Q: A methionine sits among the lysines and asparagines of a helix near the end of our target, the transcriptional regulator MntR from Clostridium sp. HMP27. The binder is an antibody Fv.

The target sequence is: MLTEEGKQMGGLLLTRHNIIESFLKLISPKGDVLEQTEKIEHALTPETIKNLNYFLDFLNKNPDIANKYNKYLMDKDM

The starting design is: VH: EVQLQESGAELMKPGASVKISCKATGYNDDYYVQEWIKQRPGHSLEWIGEILVYYDTRYYNEKVKGKVTFTADASSNTAYMQLSSLTSEDSAVYYCARHYKGRYYWGQGTTLTVSS VL: DIELTQSPATLSVTPGDSVSLSCRASQSIGDDLHWYQQKSHESPRLLIKYANELHSGIPSRFSGSGSGTDFTLSINSVETEDFGVYFCQQTEGIPKTFGGGTKLDIK

Predicted structure:
Amino acid sequence: MLTEEGKQMGGLLLTRHNIIESFLKLISPKGDVLEQTEKIEHALTPETIKNLNYFLDFLNKNPDIANKYNKYLMDKDM
Amino acid sequence: EVQLQESGAELMKPGASVKISCKATGYNDDYYVQEWIKQRPGHSLEWIGEILVYYDTRYYNEKVKGKVTFTADASSNTAYMQLSSLTSEDSAVYYCARHYKGRYYWGQGTTLTVSS
Amino acid sequence: DIELTQSPATLSVTPGDSVSLSCRASQSIGDDLHWYQQKSHESPRLLIKYANELHSGIPSRFSGSGSGTDFTLSINSVETEDFGVYFCQQTEGIPKTFGGGTKLDIK
């Protein structure tokens, strides 16, 4: 049976990876998102990842702003 | 050259459902926005909503809540809009518009007629 | 919803005239205003994005100006191929909305 500490650590690693991956999909779509996620997930501090999650949560709660950003990015020749 | 082809004209009875398709040729890429626009005779253009296929996210006009569903098949480069519980108010031309690499492409329009 | 009011409803001109079409938003939309042309029995065609950015492949006789609530589409020296209806669209808010259109008739 996993300890509470082991369950917490497992959840934290998934959350960190998913947060960074979601961010990179937003700003660098079609790039090498998975490879970049794995390279930088160990470089960012827990505080930075927490603040990044706040940024993503803000966009999720403000769909009109998220839509505008997606359209802005797609208007560039990417 | 990118081109969008919509499914053909539909004649439907009230209460039925219909699924309109929008297939792109010229490129095969899931990083695009698929928008759907309604135009009734004598009316302006009405934004129904959009799907961002790469993100699998959907935005609907609130006034179509529960009537419209967007899906996509990335392997065939085709997006779909399903309209349910059809009424005469759904009779219109439906355009698909696709935003890809800084350009906007439009389908030819699909005429939907709902009559008893 | 953000309403867009276009004026005039119809404008009759002789080829070679220069014209301006107006679009007014019910609240500030920054520069999130786009202009479309629709000819009879055709799909809309994007002319101007973000108030003043000419879309690829659109003739330079088309230009856009304005920000906030008041926007203008200008056509310098109208050509016979410019006949049709012109719509403005805002993308500041959801739902995205279109104006009622201005019909450009060739005299």
């Amino acid at each position: 049976m996993l300890t509470e500490e082991g369950k917490q650590m497992g959840g934290l690693l998934l959350t960190r990876h998913n947060i960074i991956e979601s961010f990179l999909k937003l700003i660098s779509p079609k790039g090498d998102v998975l490879e970049q996620t794995e390279k930088i997930e160990h470089a960012l501090t827990p505080e930075t990842i927490k603040n990044l999650n706040y940024f993503l949560d803000f966009l999720n709660k403000n769909p009109d702003i998220a839509n505008k950003y997606n359209k802005y990015l797609m208007d560039k020749d990417m | 050259e990118v081109q969008l082809q919509e499914s053909g004209a539909e004649l439907m009875k009230p209460g039925a459902s219909v699924k309109i398709s929008c297939k792109a040729t010229g490129y095969n890429d899931d990083y695009y926005v698929q928008e759907w626009i309604k135009q009734r005779p004598g009316h302006s253009l009405e934004w129904i909503g959009e799907i961002l296929v790469y993100y699998d996210t959907r935005y609907y006009n609130e006034k179509v809540k529960g009537k419209v569903t967007f899906t996509a098949d990335a392997s065939s480069n085709t997006a779909y809009m399903q309209l349910s519980s059809l009424t005469s108010e759904d009779s219109a031309v439906y355009y698909c518009a696709r935003h890809y690499k800084g350009r906007y492409y439009w389908g030819q329009g699909t005429t939907l007629t709902v009559s008893s | 919803d953000i309403e867009l009011t276009q004026s005039p409803a119809t404008l009759s001109v002789t080829p070679g005239d220069s014209v301006s079409l107006s679009c007014r938003a019910s609240q500030s939309i920054g520069d999130d205003l786009h202009w479309y042309q629709q000819k009879s029995h055709e799909s809309p065609r994007l002319l101007i994005k973000y108030a003043n950015e000419l879309h690829s492949g659109i003739p330079s006789r088309f230009s856009g100006s304005g920000s906030g609530t008041d926007f203008t589409l200008s056509i310098n020296s109208v050509e016979t191929e410019d006949f049709g209806v012109y719509f403005c669209q805002q993308t500041e808010g959801i739902p995205k909305t279109f104006g009622g259109g201005t019909k450009l008739d060739i005299k």

How should I read the comparisons?

A: Every structure and outcome here is computed, and none is a laboratory measurement. Each mutant is built on the incumbent, the best design so far, and compared with it. Numbering is sequential along each chain. Binder residues are marked heavy or light, and the rest belong to the target.

Q: What comes of heavy D29Y, Y55L and H99I, one in each heavy CDR, with light E92I in CDR-L3?

A: Predicted affinity is lower, so the starting design remains the incumbent. The mutations remove two negative charges and make the loops more hydrophobic. Neither design settles reliably on the target, so contacts cannot explain the decline.

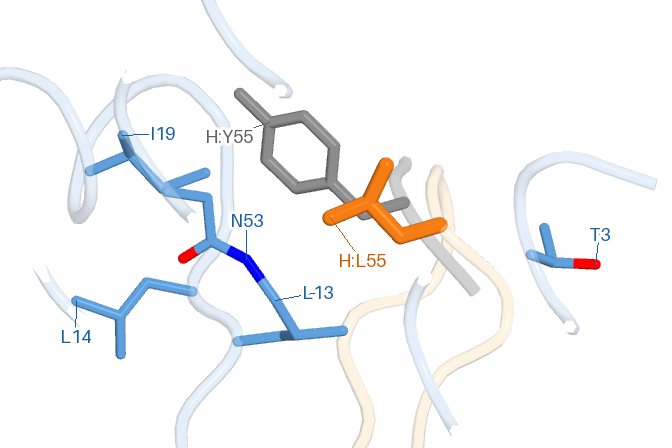
Heavy Y55L, with the old binder laid onto the new pose, shows the old side chain in gray, the new in orange, and target T3, L13, L14, I19 and N53 in blue. In every panel, a dashed line is a polar contact in that particular model; the text follows the consensus of the predictions, so the two can differ.

Q: And heavy Y54E in CDR-H2 and H99Y in CDR-H3, with light I94Q and K96Y in CDR-L3?

A: This set is predicted to be deleterious and is dropped. It shifts the binder's charge in the negative direction, but the placement is still too uncertain to blame any one mutation.

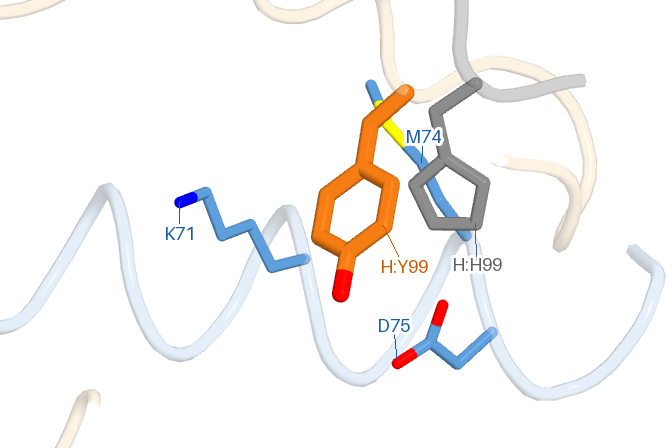
Heavy H99Y is shown with target K71, M74 and D75.

Q: What does heavy H99Y do alone?

A: It is predicted to be neutral and is not kept. Tyrosine offers a larger ring and a hydroxyl that reaches farther, yet the antibody still finds no dependable position.

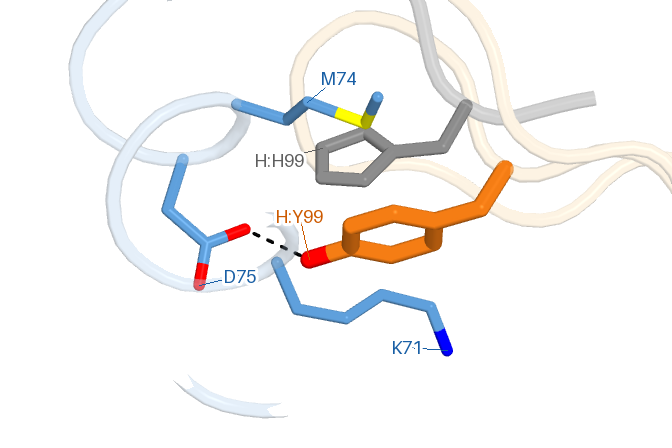
Target K71, M74 and D75 are drawn around heavy H99Y.

Q: How about heavy L52F in CDR-H2?

A: The modelled interaction gets stronger, and this mutant becomes the incumbent. A defined binding mode now appears, with heavy F52 resting against target N70 and M74, one helical turn apart. A broad, flat ring probably covers that surface better than branched leucine, and methionine is a good partner for aromatic rings.

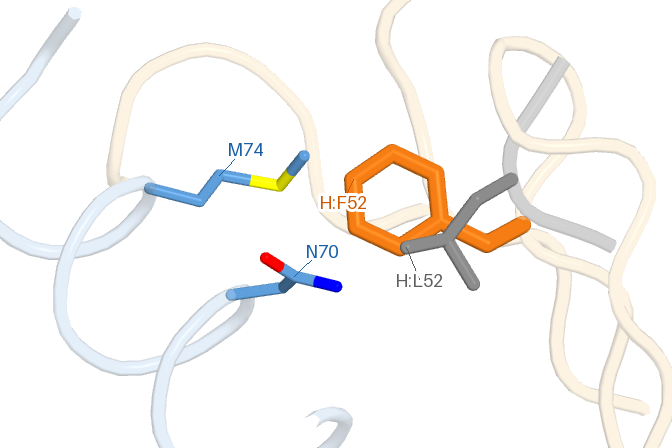
Heavy L52F appears beside target N70 and M74.

Q: What happens with heavy K101H and G102I in CDR-H3?

A: The modelled interface deteriorates sharply, and both are discarded. In the incumbent, heavy K101 lies against target D77 and M78, and heavy G102 makes a backbone-to-backbone hydrogen bond with M74. The mutant cannot be placed with confidence. Bulky isoleucine may prevent the close approach that glycine allows, although losing a positive charge near D77 could also matter.

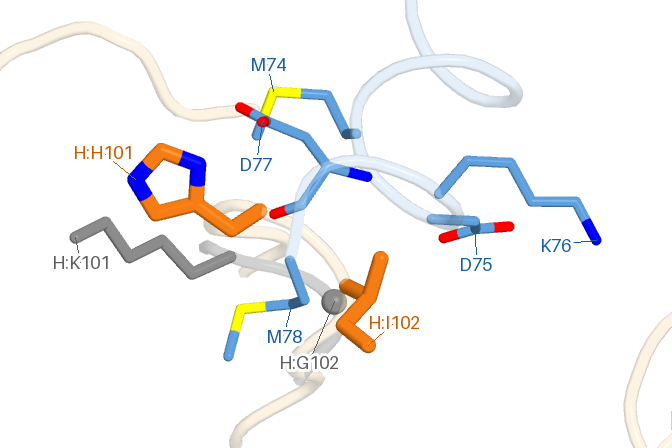
Heavy G102I and K101H are shown with the target stretch from M74 to M78.

Q: Suppose CDR-H2 takes heavy F52L and Y55G?

A: Predicted affinity is much lower, so the incumbent stands. The ring against N70 and M74 goes, as does the hydrogen bond from heavy Y55 to the backbone of target K25, and the binding mode becomes uncertain again. That fits the earlier result with leucine at heavy 52, but the glycine's share cannot be separated out.

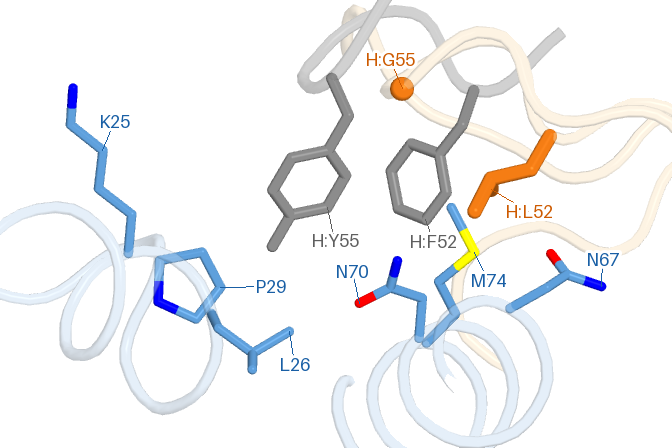
Heavy F52L and Y55G appear with target K25, L26, P29, N67, N70 and M74.

Q: What about heavy H99Y together with light E92D, I94L and K96Y?

A: The modelled interface improves greatly, and all four join heavy F52 in the new incumbent. Heavy Y99 does what histidine did, contacting K71 and M74 and hydrogen bonding to D75. Light D92 keeps the salt bridge to K68, and light L94 reaches P63 as well as D64. Light K96 had put a positive charge near target K71, whereas light Y96 hydrogen bonds to N67. Elsewhere, heavy Y54 gains a hydrogen bond to the K30 backbone, and light Y50 loses contact with D75.

Relief of charge repulsion is a plausible contributor, but no mutant isolates it. Heavy H99Y and light K96Y were also in an earlier deleterious set, so their context seems to matter.

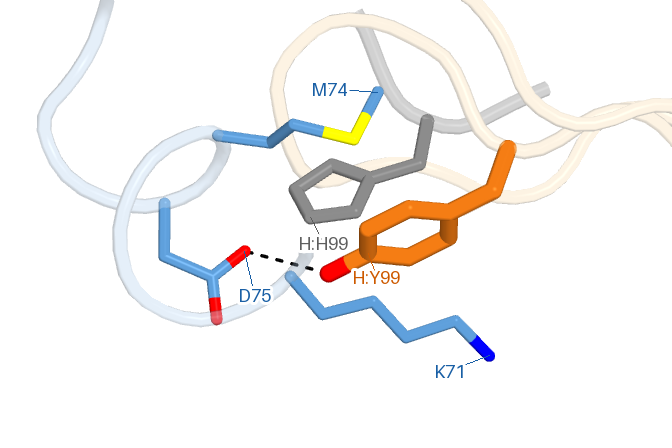
Heavy H99Y is viewed alongside target K71, M74 and D75.

Q: How do heavy Y99F and light D92E fare?

A: They are predicted to be strongly deleterious and are left behind. Heavy F99 still lies against K71 and M74 but has no hydroxyl to bond with D75. Light E92 retains the K68 salt bridge. The missing hydrogen bond is the visible suspect, though the longer acid may also fit less well.

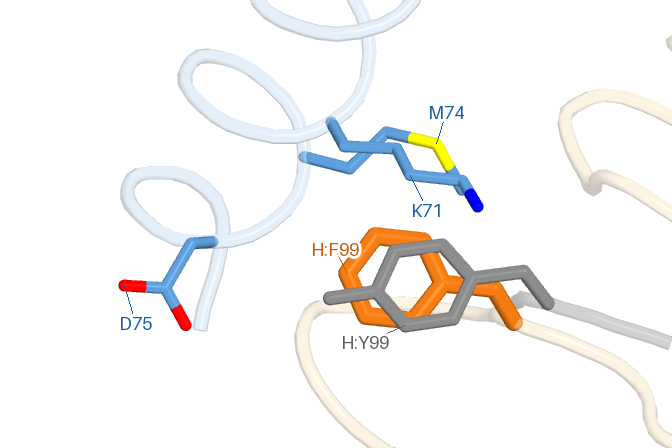
Heavy Y99F is shown near target K71, M74 and D75.

Q: And heavy Y55Q by itself?

A: The modelled interaction gets much weaker, so tyrosine stays. Heavy Y55 leans on target K25 and L26 and hydrogen bonds to the K25 backbone, while glutamine only grazes N70. Heavy Y54 also loses its bond to the K30 backbone. New contacts with K71 and N67, including a salt bridge from heavy E50 to K71, do not compensate. Polar, flexible glutamine probably lacks the hydrophobic surface that suits the L26 patch.

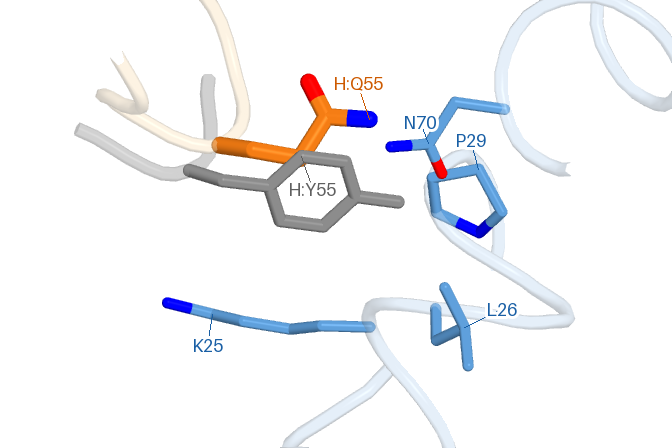
Heavy Y55Q is drawn with target K25, L26, P29 and N70.

Q: What does heavy Y99N give?

A: Much lower predicted affinity, and the incumbent is unchanged. Asparagine keeps the D75 hydrogen bond and the M74 contact but no longer lies against K71. That lysine trades its salt bridge with heavy E35 for one with heavy E50, and heavy Y54 and Y55 each lose an interaction with K25. Bonding to D75 is apparently not enough, and the ring may also help position K71.

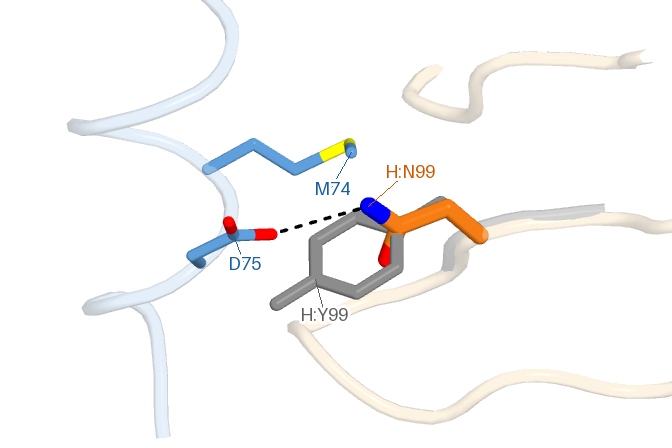
Heavy Y99N is shown with target M74 and D75, the old binder laid onto the new pose.

Q: What if heavy Y100K in CDR-H3 is paired with light L94I?

A: The modelled interface deteriorates greatly, and neither is kept. Both side chains at heavy 100 only brush M74, while light I94 holds D64 but loses P63. Farther away, heavy D29 and Y54 let go of K30, and heavy Y54 and Y55 form bonds to the backbones of P29 and L26. Leucine's shape may suit P63 better, or heavy Y100 may support its own loop, but the pair leaves this unresolved.

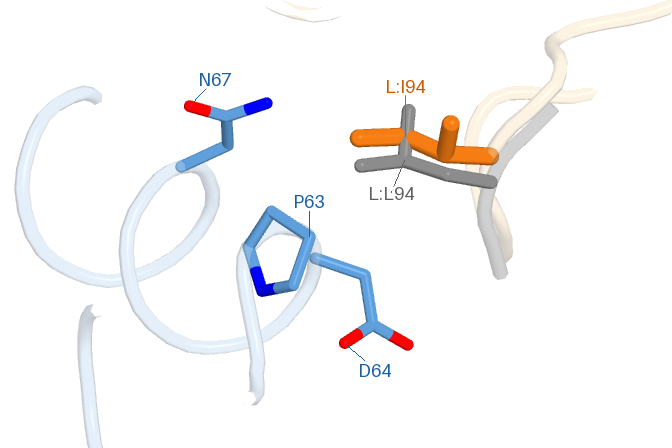
Light L94I appears with target P63, D64 and N67.

Q: How about heavy E35Y in CDR-H1 with heavy F52S?

A: That pair is predicted to be highly deleterious and is dropped. It removes both the acid that pairs with K71 and the ring against N70, and no reliable binding mode remains. Either loss could be responsible, since tyrosine cannot supply the charge and serine has little surface to offer.

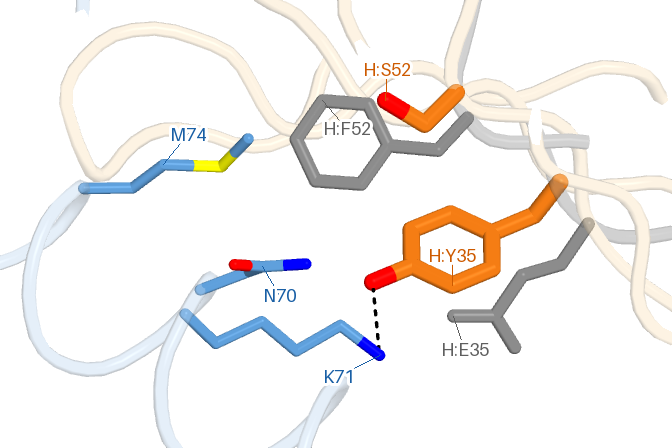
Heavy E35Y and F52S are shown beside target N70, K71 and M74.

Q: What comes of heavy V33Y in CDR-H1 with heavy Y55L?

A: Predicted affinity is higher, and both pass into the incumbent. Heavy V33 had no consistent contact, but tyrosine there hydrogen bonds to N67 and N70 and lies along both, as well as K71 and M74. Heavy L55 only skims L26. The bond to the K25 backbone now comes from heavy Y54, which leaves K30, and heavy D30 loses its salt bridge to that lysine. Heavy K101 gains contact with D77, and light Y96 bonds to K71.

The contacts suggest that heavy Y33 fills unused space along the helix, but the leucine could be helping, harmless or a cost that is outweighed.

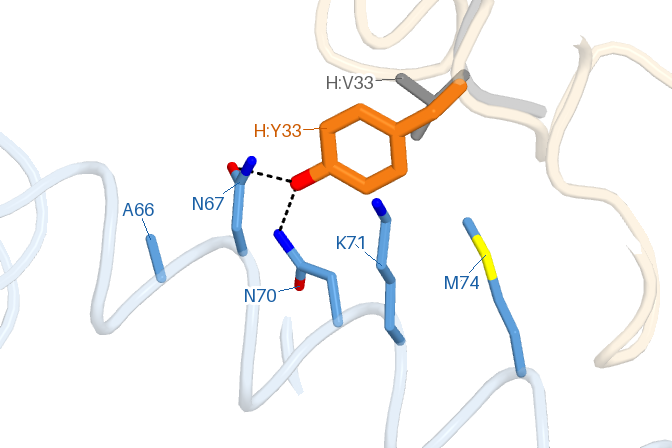
Heavy V33Y is drawn with target A66, N67, N70, K71 and M74.

Q: And heavy F52H?

A: The modelled interaction becomes far weaker, so phenylalanine is retained. Heavy F52 covers N70 and M74, whereas histidine scarcely reaches N70. Heavy Y33 also loses M74, and heavy Y54 loses its bond to the K25 backbone. Taken with the leucine result, this suggests that the position needs a ring that is both large and hydrophobic.

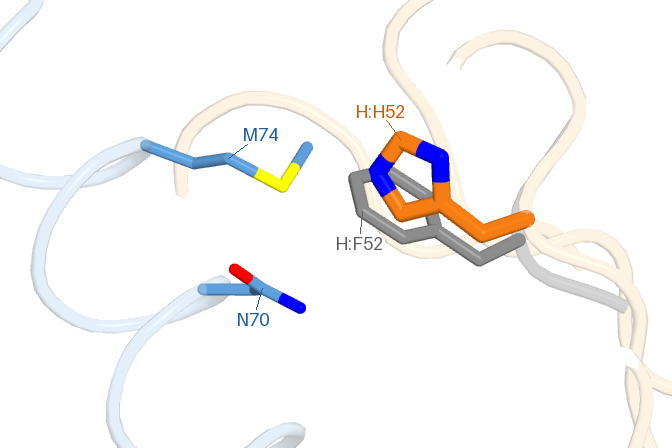
Heavy F52H is shown next to target N70 and M74.

Q: What happens with heavy E35K plus heavy Y59V in CDR-H2?

A: Predicted affinity is lower, and the incumbent holds. Heavy V59 contacts P63 as the tyrosine did, but heavy K35 replaces a salt bridge to K71 with a nearby like charge. Heavy E50 pairs with K71 instead, perhaps softening the cost, while contacts with K30, K25 and D77 are lost. The charge reversal is the likelier cause, though it is not isolated.

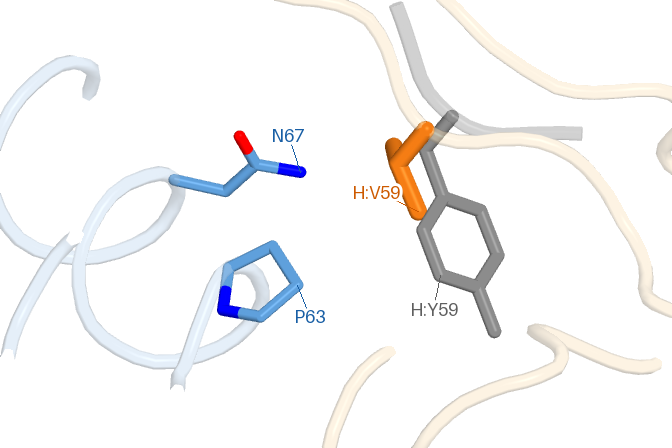
Heavy Y59V appears beside target P63 and N67.

Q: What does light K49R in the framework do?

A: It is predicted to be neutral and is not carried forward. The lysine makes only glancing contact with M78, and arginine forms a salt bridge with D75. The contacts do not explain why this brings no gain, although a surface ion pair often just repays the cost of displacing water.

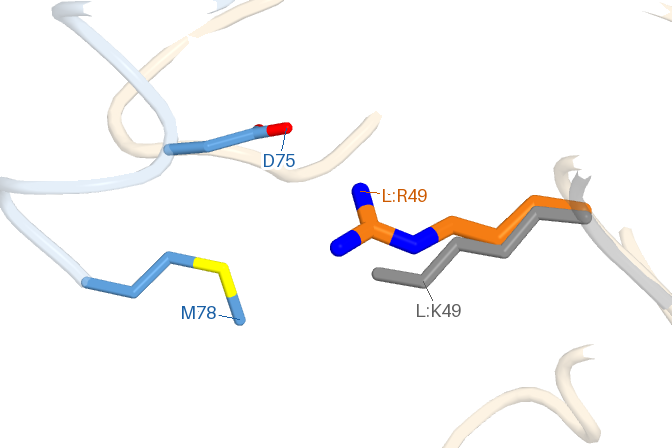
Light K49R is shown with target D75 and M78.

Q: Which design is best overall?

A: The one carrying heavy V33Y, L52F, Y55L and H99Y with light E92D, I94L and K96Y. Its predicted affinity is much higher than that of the starting design, and its interface is modelled with confidence.

Its sequence is: VH: EVQLQESGAELMKPGASVKISCKATGYNDDYYYQEWIKQRPGHSLEWIGEIFVYLDTRYYNEKVKGKVTFTADASSNTAYMQLSSLTSEDSAVYYCARYYKGRYYWGQGTTLTVSS VL: DIELTQSPATLSVTPGDSVSLSCRASQSIGDDLHWYQQKSHESPRLLIKYANELHSGIPSRFSGSGSGTDFTLSINSVETEDFGVYFCQQTDGLPYTFGGGTKLDIK

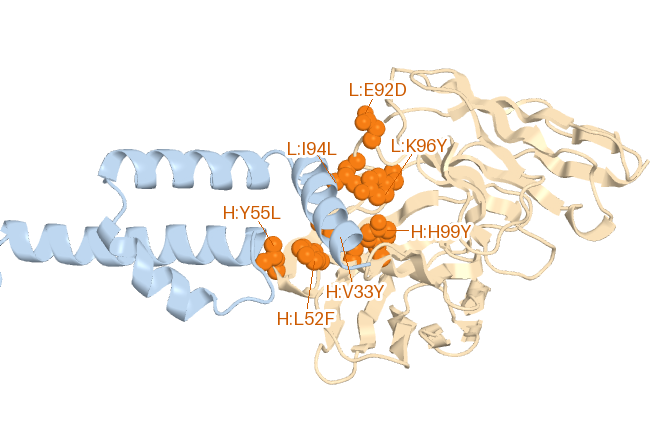
The whole final complex is shown with the target in pale blue, the binder in pale orange and the side chains that differ from the start as orange spheres.

Q: So what does this target want from a binder?

A: The predictions favor aromatic side chains along the helix face formed by N67, N70, K71, M74 and D75. The clearest cases are phenylalanine at heavy 52 and tyrosine at heavy 99, which supplies both a ring and a hydrogen bond to D75. Tyrosines at heavy 33 and light 96 add further hydrogen bonds, though their support comes from combined mutations.

They also favor acids facing the target's lysines: heavy E35 for K71, light D32 and D92 for K68, and heavy D29 for K30. At the edges, light L94 and heavy Y59 cover P63, heavy Y54 holds the K25 backbone, and small heavy G102 meets the M74 backbone.

The changes to avoid, on these predictions, are smaller or more polar residues at heavy 52, asparagine at heavy 99 and glutamine at heavy 55. With less certainty, the same goes for bulk at heavy 102 and positive charge close to target K71.